User: What makes a binder better against this target, a GNAT family protein from Hoeflea? The sequence may be one domain of it.
Target: MAIVLDPPSLMTTERLTLRLPALTDARQLYDGYISKPEVPKYMSWVAHTDIGQTVGFLTHLISAFEQKTNFEYVIEITENSGAAIGMIGMHPLRNGVGFGYVIAPPYWNQGIASEALKHLVDWSLKQKGVFRAQAHCDTENPASARVMEKAGMSFEGVLRRYFVHPNISDEPRDSLMYAKAK
The binder is a 63-residue minibinder.
Starting design: RFLEDFDPDNEDDIYRLGELIARAKRNGEDPEDVFDEFIRRGNPRARRLFRSFREGYRRYRRR

Backbone model:
């Protein structure tokens, strides 16, 4: 049974605002990255081919947050309010929290993913029942490994045939597991 | 209502859809029930659009 979390609907970091997704984000997310196959290459979803799929996706994320089953935030640069530049998710697990994130290509290599991830990792480890924060990435995705390291997570090992990235293959691929424990 | 002429690029239309979904949830309904209503009662354009909304919503519910 997964732990119960009650994260705030809004969090801020040095430069970032992490907020609830809204259906009005659909055009920005669709045009910015969700419809571009190269962006979700290492994610668990197939690139959207129609903005309606993005509206439905956002409907799901909003409902999951309200039901406390999965917590996805839109990432904004605080000084540029309203510009959705990525997303970061927090998934309750039995004794911890798992994380996933995606950043729109113009904003890569600016420390944005690591800043957002560090914030949520640190927040989650203060919550009752959370003993570990974890994330994984494909072994061929070293940029994501560096993000997790910069967020204060430590490498724990290779999980063979662990995860399917449908934009690459229908077969499971090897993953690098990272975690921070308390 | 306005959803026969719904435009996903019109922020007011999208905002209003969000309000309809929120109201349905307060009444104990699932967001899919809103999509299904428009699929059932809408003109051909609305049906195609709301089927796409439903597809996107369903794809991720169990993930």
């Amino acid at each position: 049974m997964a732990i119960v979390l009650d994260p705030p609907s809004l969090m801020t970091t040095e430069r970032l605002t992490l907020r609830l997704p809204a259906l009005t984000d659909a055009r920005q997310l669709y045009d910015g990255y969700i419809s571009k196959p190269e962006v979700p290459k290492y994610m668990s979803w197939v690139a959207h081919t129609d903005i309606g799929q993005t509206v439905g996706f956002l409907t799901h994320l909003i409902s999951a947050f309200e039901q406390k089953t999965n917590f996805e935030y839109v990432i904004e640069i605080t000084e540029n309010s309203g510009a959705a530049i990525g997303m970061i998710g927090m998934h309750p697990l039995r004794n911890g929290v798992g994380f996933g994130y995606v950043i729109a290509p113009p904003y890569w290599n600016q420390g944005i993913a690591s800043e957002a991830l560090k914030h949520l990792v640190d927040w989650s480890l203060k919550q009752k029942g959370v003993f570990r924060a974890q994330a994984h990435c494909d072994t061929e995705n070293p940029a994501s490994a560096r993000v997790m390291e910069k967020a204060g997570m430590s490498f724990e090992g290779v999980l063979r045939r662990y995860f399917v990235h449908p934009n690459i293959s229908d077969e499971p691929r090897d993953s690098l597991m990272y975690a921070k424990a308390k | 209502r306005f959803l026969e002429d719904f435009d996903p690029d019109n922020e007011d239309d999208i905002y209003r859809l969000g309000e309809l979904i929120a109201r349905a949830k307060r009444n104990g309904e699932d967001p899919e029930d809103v999509f299904d209503e428009f699929i059932r009662r809408g003109n051909p354009r609305a049906r195609r659009l709301f089927r796409s909304f439903r597809e996107g919503y369903r794809r991720y519910r169990r993930r």
Where does it sit?

Model: Mostly against target helices. On the binder's first helix, Ile14 and Leu17 pack on the target's Leu23, while Lys25 pairs with Glu66 and hydrogen-bonds to Ser63. Just before that helix, Pro8 packs on Ile51 and Asp9 forms a salt bridge with Arg27. Pro31 and Phe35, on the second helix, pack on Thr59. The third helix brings Ser52, Phe53, Glu55 and Tyr57 against the stretch from Asp50 to His60, and Tyr60 follows in the tail. All structures here are computed, and so is the direction of every change in binding; no measurement has confirmed either.

User: The first candidate combines Glu11Pro, Phe53Met, Glu55Asp and Tyr60Phe. How does it do?

Model: It ranks far worse, so the starting design remains the working design. Glu11 only grazes Thr24, but the other three do more: Phe53 packs on Gly52 and Val55, Glu55 hydrogen-bonds to Gln53, and Tyr60 packs on Trp45, Phe57 and His60 while hydrogen-bonding to His48. The model settles on no reliable pose for the variant. Phe60 lacks the hydroxyl of tyrosine, which may cost the polar contact with His48, but the four swaps can't be separated.

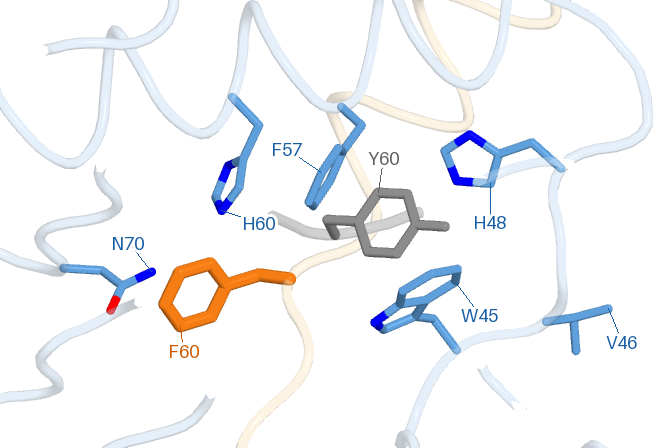
Tyr60Phe beside the target's Trp45, His48, Phe57 and His60, with the old side chain gray, the new one orange and the target's residues blue. Throughout, dashed lines are the polar contacts of just the one model drawn; the text goes by what most predictions agree on, which may be fewer bonds.

User: Next come Asp9Gly, Glu11Lys, Tyr57Trp and Arg59Lys, again on the starting design. Does a larger aromatic at 57 suit the site?

Model: This candidate is predicted to bind more weakly, and it is dropped. Asp9 holds Arg27 through a salt bridge, and Tyr57 packs on Gly56, Thr59 and His60; Glu11 and Arg59 have only light contacts. No trustworthy new contacts are available. Glycine at 9 removes a negative charge facing Arg27, a likely part of the loss, though the result doesn't isolate tryptophan's effect.

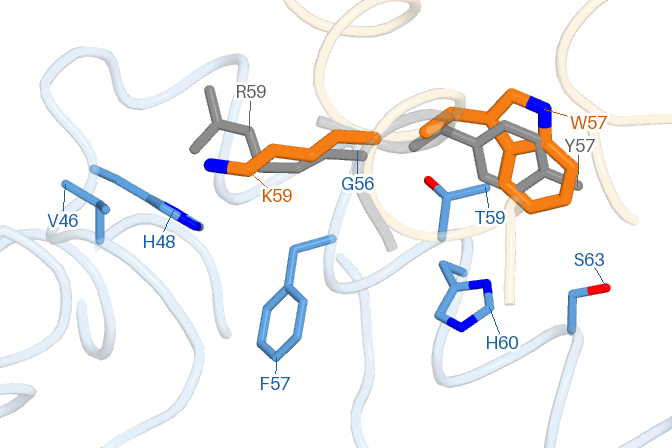
Tyr57Trp and Arg59Lys near the target's Gly56, Thr59 and His60.

User: What about Asp9Ser, Ile14Val, Tyr15Trp and Glu55Gln?

Model: Computed binding goes down, so the working design stands. Before the swaps, Asp9 pairs with Arg27, Ile14 packs on Leu23 and Thr24, and Glu55 bonds to Gln53; Tyr15 has no steady contact with the target. The variant's placement is too uncertain to read. Serine is neutral and can't replace the salt bridge to Arg27, which may contribute. Valine at 14 is still greasy, only smaller, and its share is unknown.

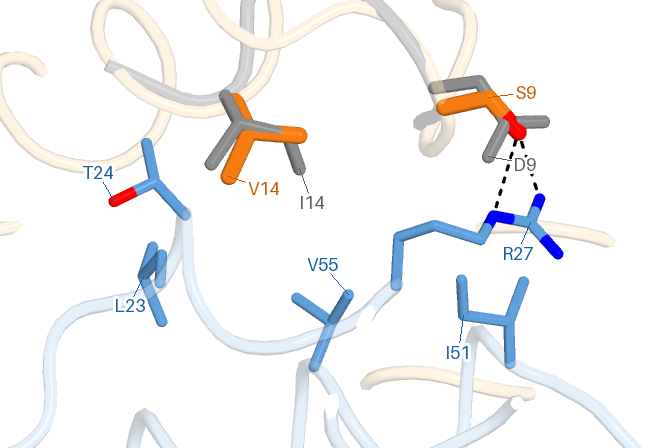
Asp9Ser and Ile14Val near the target's Leu23, Thr24 and Arg27.

User: Now Gly18Ser, Pro31Phe and Arg63Ala. Could phenylalanine at 31 cover more of the target?

Model: The candidate is a much poorer predicted binder, and it isn't kept. Pro31, at the second helix, packs on Thr59. Gly18 lightly touches Leu23 from the first helix, and Arg63 in the tail has no steady contact. The prediction offers no dependable pose to show whether Phe31 covers anything. Phenylalanine is much bulkier than proline and may crowd the place by Thr59, but Gly18Ser could matter too.

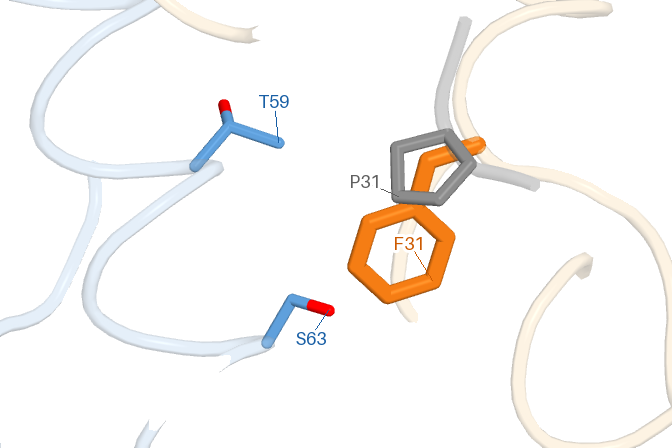
Pro31Phe near the target's Thr59 and Ser63.

User: The next set is Leu17Phe, Asn43Asp, Gly56Leu and Arg63Gln. What happens?

Model: Predicted affinity decreases sharply, leaving the starting design in place. Leu17 packs on Leu23, and Gly56 lies lightly against Gln53, Gly56 and Phe57 of the target. Asn43 and Arg63 make no steady contact. The new arrangement can't be read with confidence. One plausible reason is size: leucine needs room where the binder's glycine has no side chain beyond a hydrogen. Leu17Phe also adds bulk, so the blame stays shared.

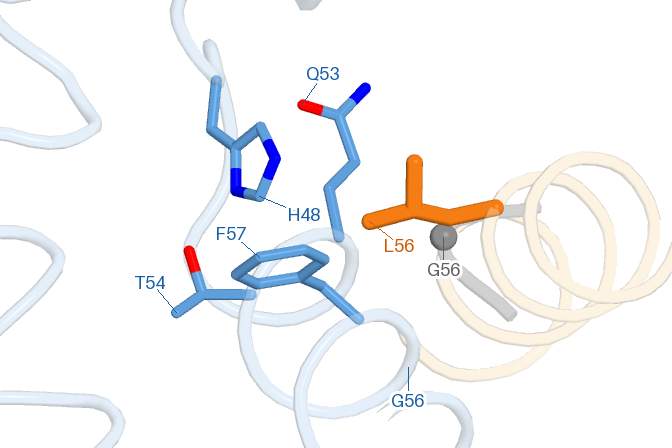
Gly56Leu near the target's Gln53, Gly56 and Phe57, with the variant laid onto the earlier design's pose.

User: And Asp9Pro, Gly18Asn, Lys25Asn and Arg61Leu?

Model: That one also ranks far worse and is set aside. Two charged contacts are at stake: Asp9 with Arg27, and Lys25 with Glu66, where lysine also bonds to Ser63. Gly18 and Arg61 have only light contacts, with Leu23 and His60. The variant has no well-defined pose, but neither proline nor asparagine carries a charge, so both salt bridges are probably unavailable.

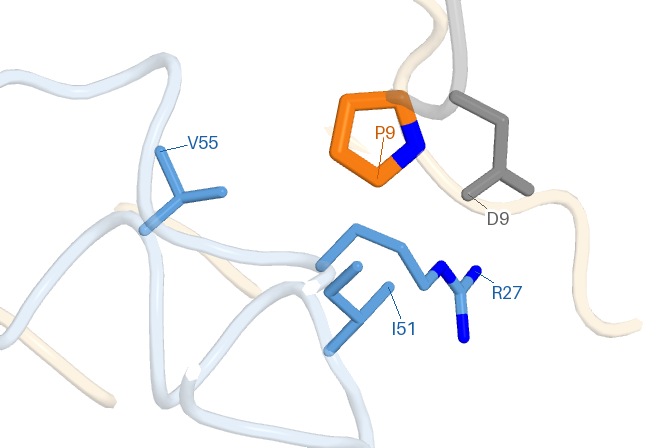
Asp9Pro near the target's Arg27, Ile51 and Val55, with the variant laid onto the earlier design's pose.

User: Suppose the swaps are Pro8Trp, Gly56Tyr and Arg59Tyr. Do extra aromatics help?

Model: Not in this combination: it is predicted to bind far more weakly, and the working design is unchanged. Pro8 packs on Ile51, Gly56 sits close to Gln53, Gly56 and Phe57, and Arg59 brushes Val46, His48 and Gln53. Where the three aromatics would land is unclear. All are large, and tyrosine in place of glycine is the most drastic increase, so crowding is a reasonable suspicion.

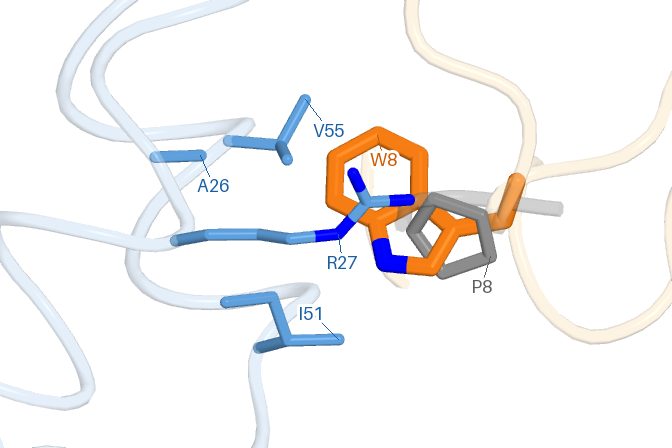
Pro8Trp near the target's Arg27, Ile51 and Val55.

User: Then Pro8Val, Phe53Trp and Arg61Glu?

Model: The candidate ranks worse, though not by as much as the previous one. Pro8 starts on Ile51, Phe53 on Gly52 and Val55, and Arg61 only lightly against His60. No firm pose emerges after the swaps. Tryptophan is larger than phenylalanine and may fit less easily beside Gly52 and Val55, but Arg61Glu also reverses a charge. The starting design carries on.

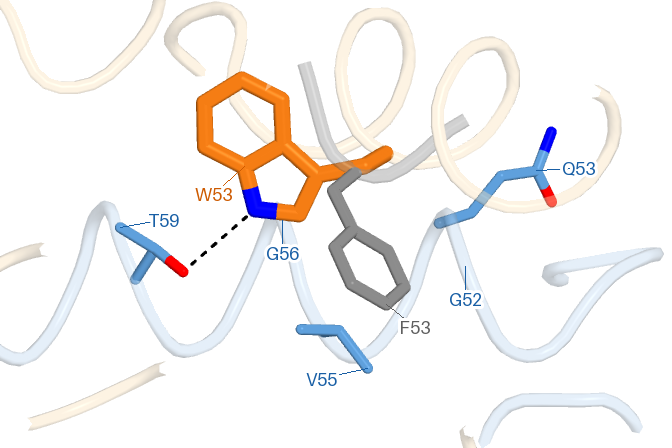
Phe53Trp near the target's Gly52, Val55 and Thr59.

User: Phe53Trp returns in the next candidate, with Asp9Leu, Ile14Val and Arg59His. Does the new company change anything?

Model: Computed binding goes down by a large margin, so nothing is carried forward. Asp9 loses its negative charge opposite Arg27, a probable cost, while Phe53 again gives up its place on Gly52 and Val55 to a larger ring. Ile14, on Leu23 and Thr24, becomes smaller, and Arg59 has little contact to lose. The model leaves the new interface unresolved. Tryptophan at 53 has now failed to help in two different sets.

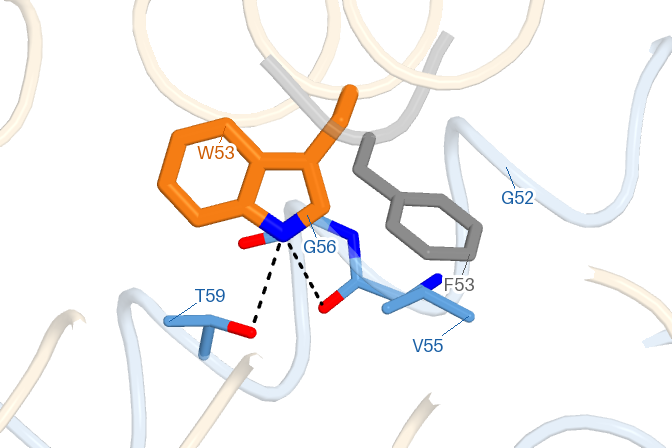
Phe53Trp near the target's Gly52, Val55 and Thr59, in the candidate that also carries Asp9Leu.

User: How about Asp9Asn, Ile21Val, Gly56Lys and Arg61Tyr?

Model: It is a far poorer predicted binder, and the starting design stays. Asparagine is close to aspartate in size but neutral, so the salt bridge to Arg27 is likely lost. Ile21 lightly touches Leu23 and Thr59, Gly56 meets Gln53, Gly56 and Phe57, and Arg61 grazes His60. Their replacements can't be placed reliably, so the separate effects remain open.

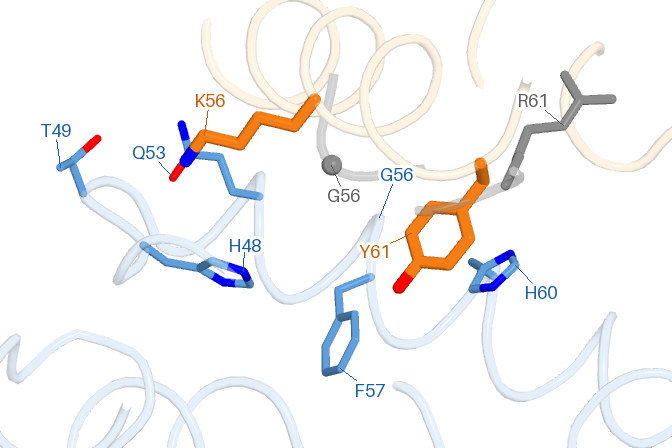
Gly56Lys and Arg61Tyr near the target's His48, Gln53, Phe57 and His60, with the variant laid onto the earlier design's pose.

User: Next, Tyr15Val, Leu20Ile and Phe53Val. The first two positions don't steadily touch the target, do they?

Model: They don't, yet this candidate ranks far better and becomes the working design. Val53 keeps the packing on Gly52 and Val55 with a smaller side chain. Val15 now lightly touches Thr24, Ile20 still has no steady contact, and Glu55 no longer packs on Gln53. These contacts don't account for so large a gain, and the three swaps aren't separated. What they do show is that valine can cover the same two target residues as phenylalanine.

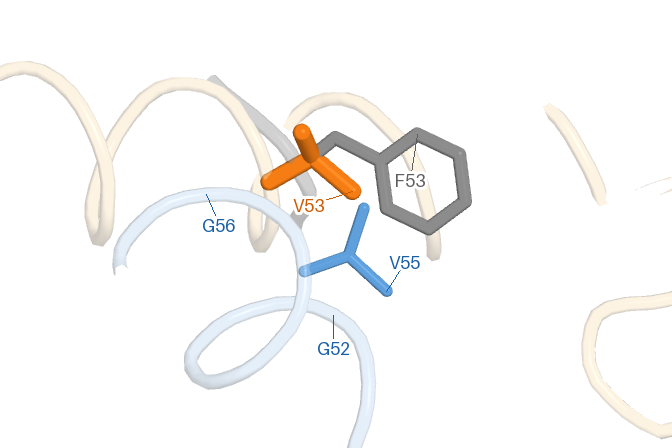
Phe53Val near the target's Gly52, Val55 and Gly56.

User: On that new working design, try Lys25Thr, Phe35His and Tyr57Thr. What does the shorter residue at 57 do?

Model: Predicted affinity falls steeply, and the swaps are rejected. Thr57 hydrogen-bonds to the backbone of Gly56 and packs there, but no longer reaches Thr59 or His60, as the larger tyrosine does. Thr25 only touches Ser63, without lysine's salt bridge to Glu66, and His35 loses Phe35's packing on Thr59. Elsewhere, Glu11 takes over the salt bridge to Arg27 from Asp9, while Ile14 moves from Leu23 and Thr24 to Val55. The lost contacts at all three swapped positions fit the result.

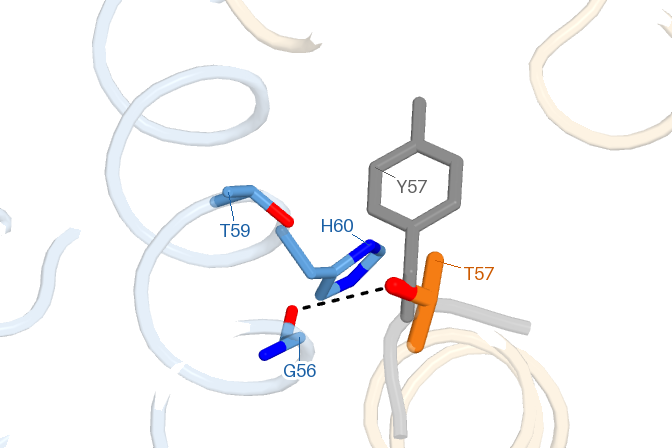
Tyr57Thr near the target's Gly56, Thr59 and His60.

User: And with Lys25Asn, Gly56Asp, Tyr57Phe and Arg59Val?

Model: This candidate ranks far worse, so the working design keeps all four original residues. Lys25 bonds to Ser63 and Glu66, Tyr57 packs on Gly56, Thr59 and His60, and Gly56 and Arg59 make lighter contacts. The new pose is not dependable. Asparagine lacks the positive charge that suits Glu66, a likely cost, but Tyr57Phe can't be judged from this mixture.

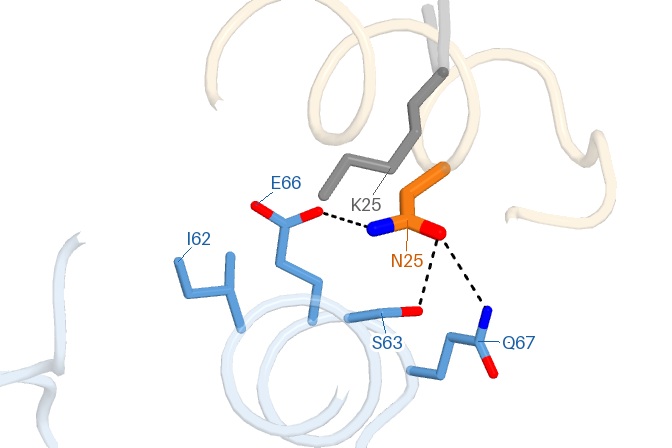
Lys25Asn near the target's Ile62, Ser63 and Glu66.

User: Now Glu11Asp, Ile14Val, Ala22Leu and Leu49Thr. Three are on the first helix and one is on the third. What changes?

Model: The candidate is predicted to bind more tightly, and it becomes the working design. Leu22 packs on Leu23, Thr59, Ile62 and Ser63, where Ala22 has no steady contact; its larger greasy side chain plausibly helps. Asp11 packs on Arg27 and forms a salt bridge with it, replacing the one from Asp9. Val14 packs on Val55 instead of Leu23 and Thr24, while Thr49 gives up light contacts. The whole pose shifts: Val15 and Glu19 now pack on Leu23, Arg26 pairs with Glu66, and Leu17's packing and Lys25's bond to Ser63 disappear. No single swap can claim the gain.

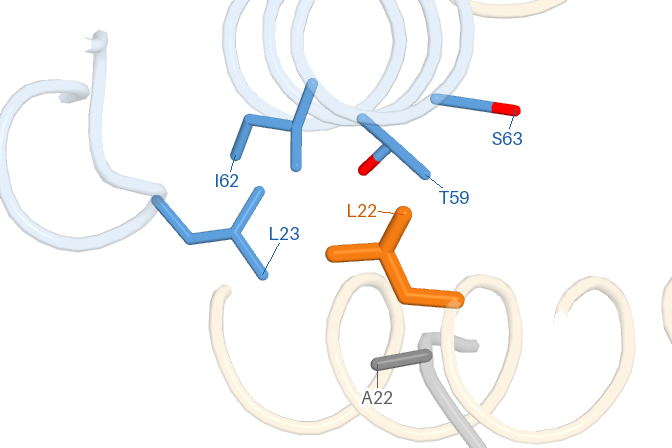
Ala22Leu near the target's Leu23, Thr59, Ile62 and Ser63, with the old binder laid onto the new pose.

User: From there, Asp11Leu, Glu19Asp, Arg61Tyr and Arg63Ala. Does the new salt bridge at 11 matter?

Model: The computed ranking is essentially unchanged, so the working design stays. Leu11 loses the salt bridge but packs on Arg27 and Ile51. Asp19 only lightly touches Leu23, where Glu19 packs. Tyr61 adds packing on Trp45 and Phe57 and a hydrogen bond to His48, while Ala63 gives up the backbone hydrogen bond to Ser44. Gains and losses may offset each other, so this doesn't show that the salt bridge is dispensable.

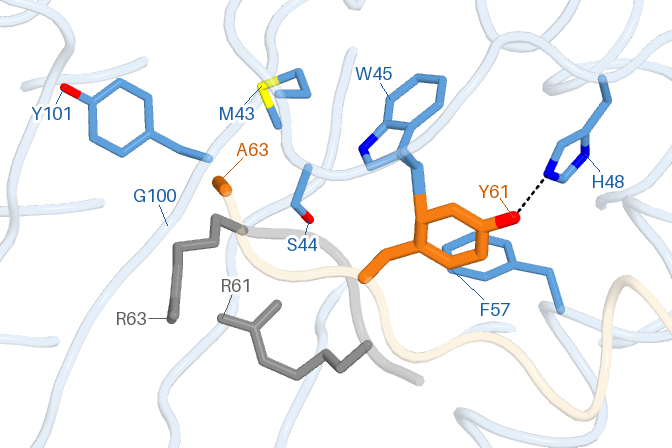
Arg61Tyr and Arg63Ala near the target's Ser44, Trp45, His48 and Phe57.

User: What about Val14Arg, Gly18Lys, Tyr57Phe and Arg62Lys on the same working design?

Model: It ranks far worse and is not carried forward. Phe57 keeps the packing on Gly56, Thr59 and His60, and its backbone gains a hydrogen bond to His60, so contacts at 57 don't explain the drop. Arg14 packs on Leu23, Thr24, Ala26 and Val55 and bonds to the backbone of Leu23, but it puts a charge where valine sits against Val55, a possible penalty. Lys18 still only touches Leu23, and Lys62 gains a backbone bond to Ser44. The pose shifts too: Asp9 regains Arg27, while Asp11 loses it and Val15 and Glu19 leave Leu23.

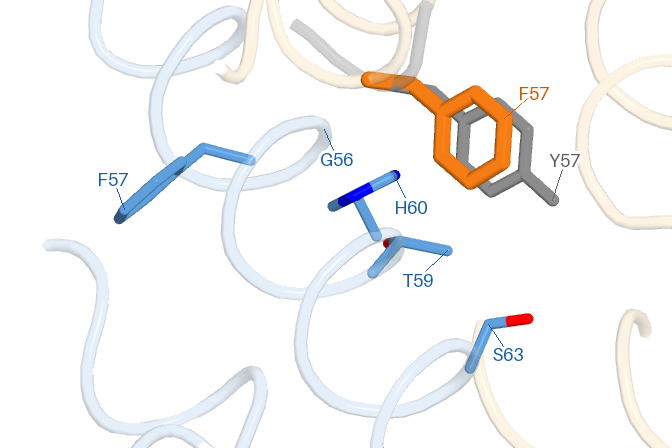
Tyr57Phe near the target's Gly56, Thr59 and His60.

User: Which design is best overall, and what does it carry?

Model: The best is the working design with Glu11Asp, Ile14Val, Tyr15Val, Leu20Ile, Ala22Leu, Leu49Thr and Phe53Val. It ranks far better than the start, and its predicted interface is confident.
Final design: RFLEDFDPDNDDDVVRLGEIILRAKRNGEDPEDVFDEFIRRGNPRARRTFRSVREGYRRYRRR

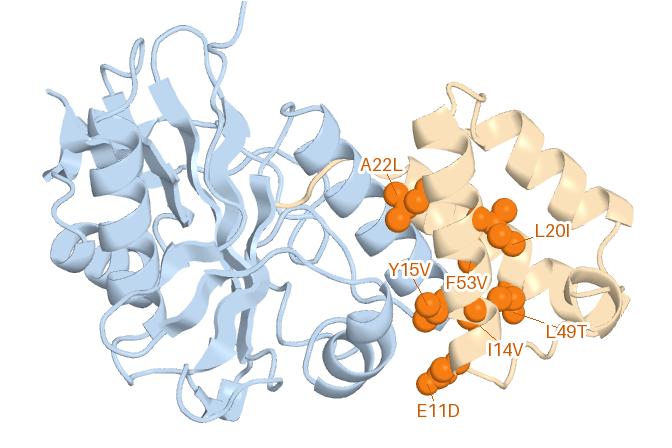
The whole final complex, with the target pale blue, the binder pale orange and the side chains that differ from the start shown as orange spheres.

User: So what does this target want from a binder?

Model: The predictions favor a first helix with greasy side chains at 14, 15, 21 and 22, covering Leu23, Val55, Thr59 and Ile62. Valine at 14 appears in losing sets as well as the best design, so its value depends on context. An acid near Arg27 looks useful, from position 9 at first and from 11 in the final design, although leucine at 11 holds level in one mixed set. Glu66 suits a positive partner: Lys25 at the start, Arg26 at the end.

On the third helix, they favor compact valine at 53, on Gly52, over the methionine and tryptophan tried there. Ser52 and Glu55 supply polar contacts to Asp50 and Gln53. Tyr57 is worth keeping against Gly56, Thr59 and His60, since every set replacing it ranks worse, though never on its own. The same caution applies to the binder's glycines at 18 and 56: every set that fills either one falls far behind. What to avoid, then, is bulk at those glycines, neutral swaps that leave Arg27 or Glu66 without a partner, and a charge at 14.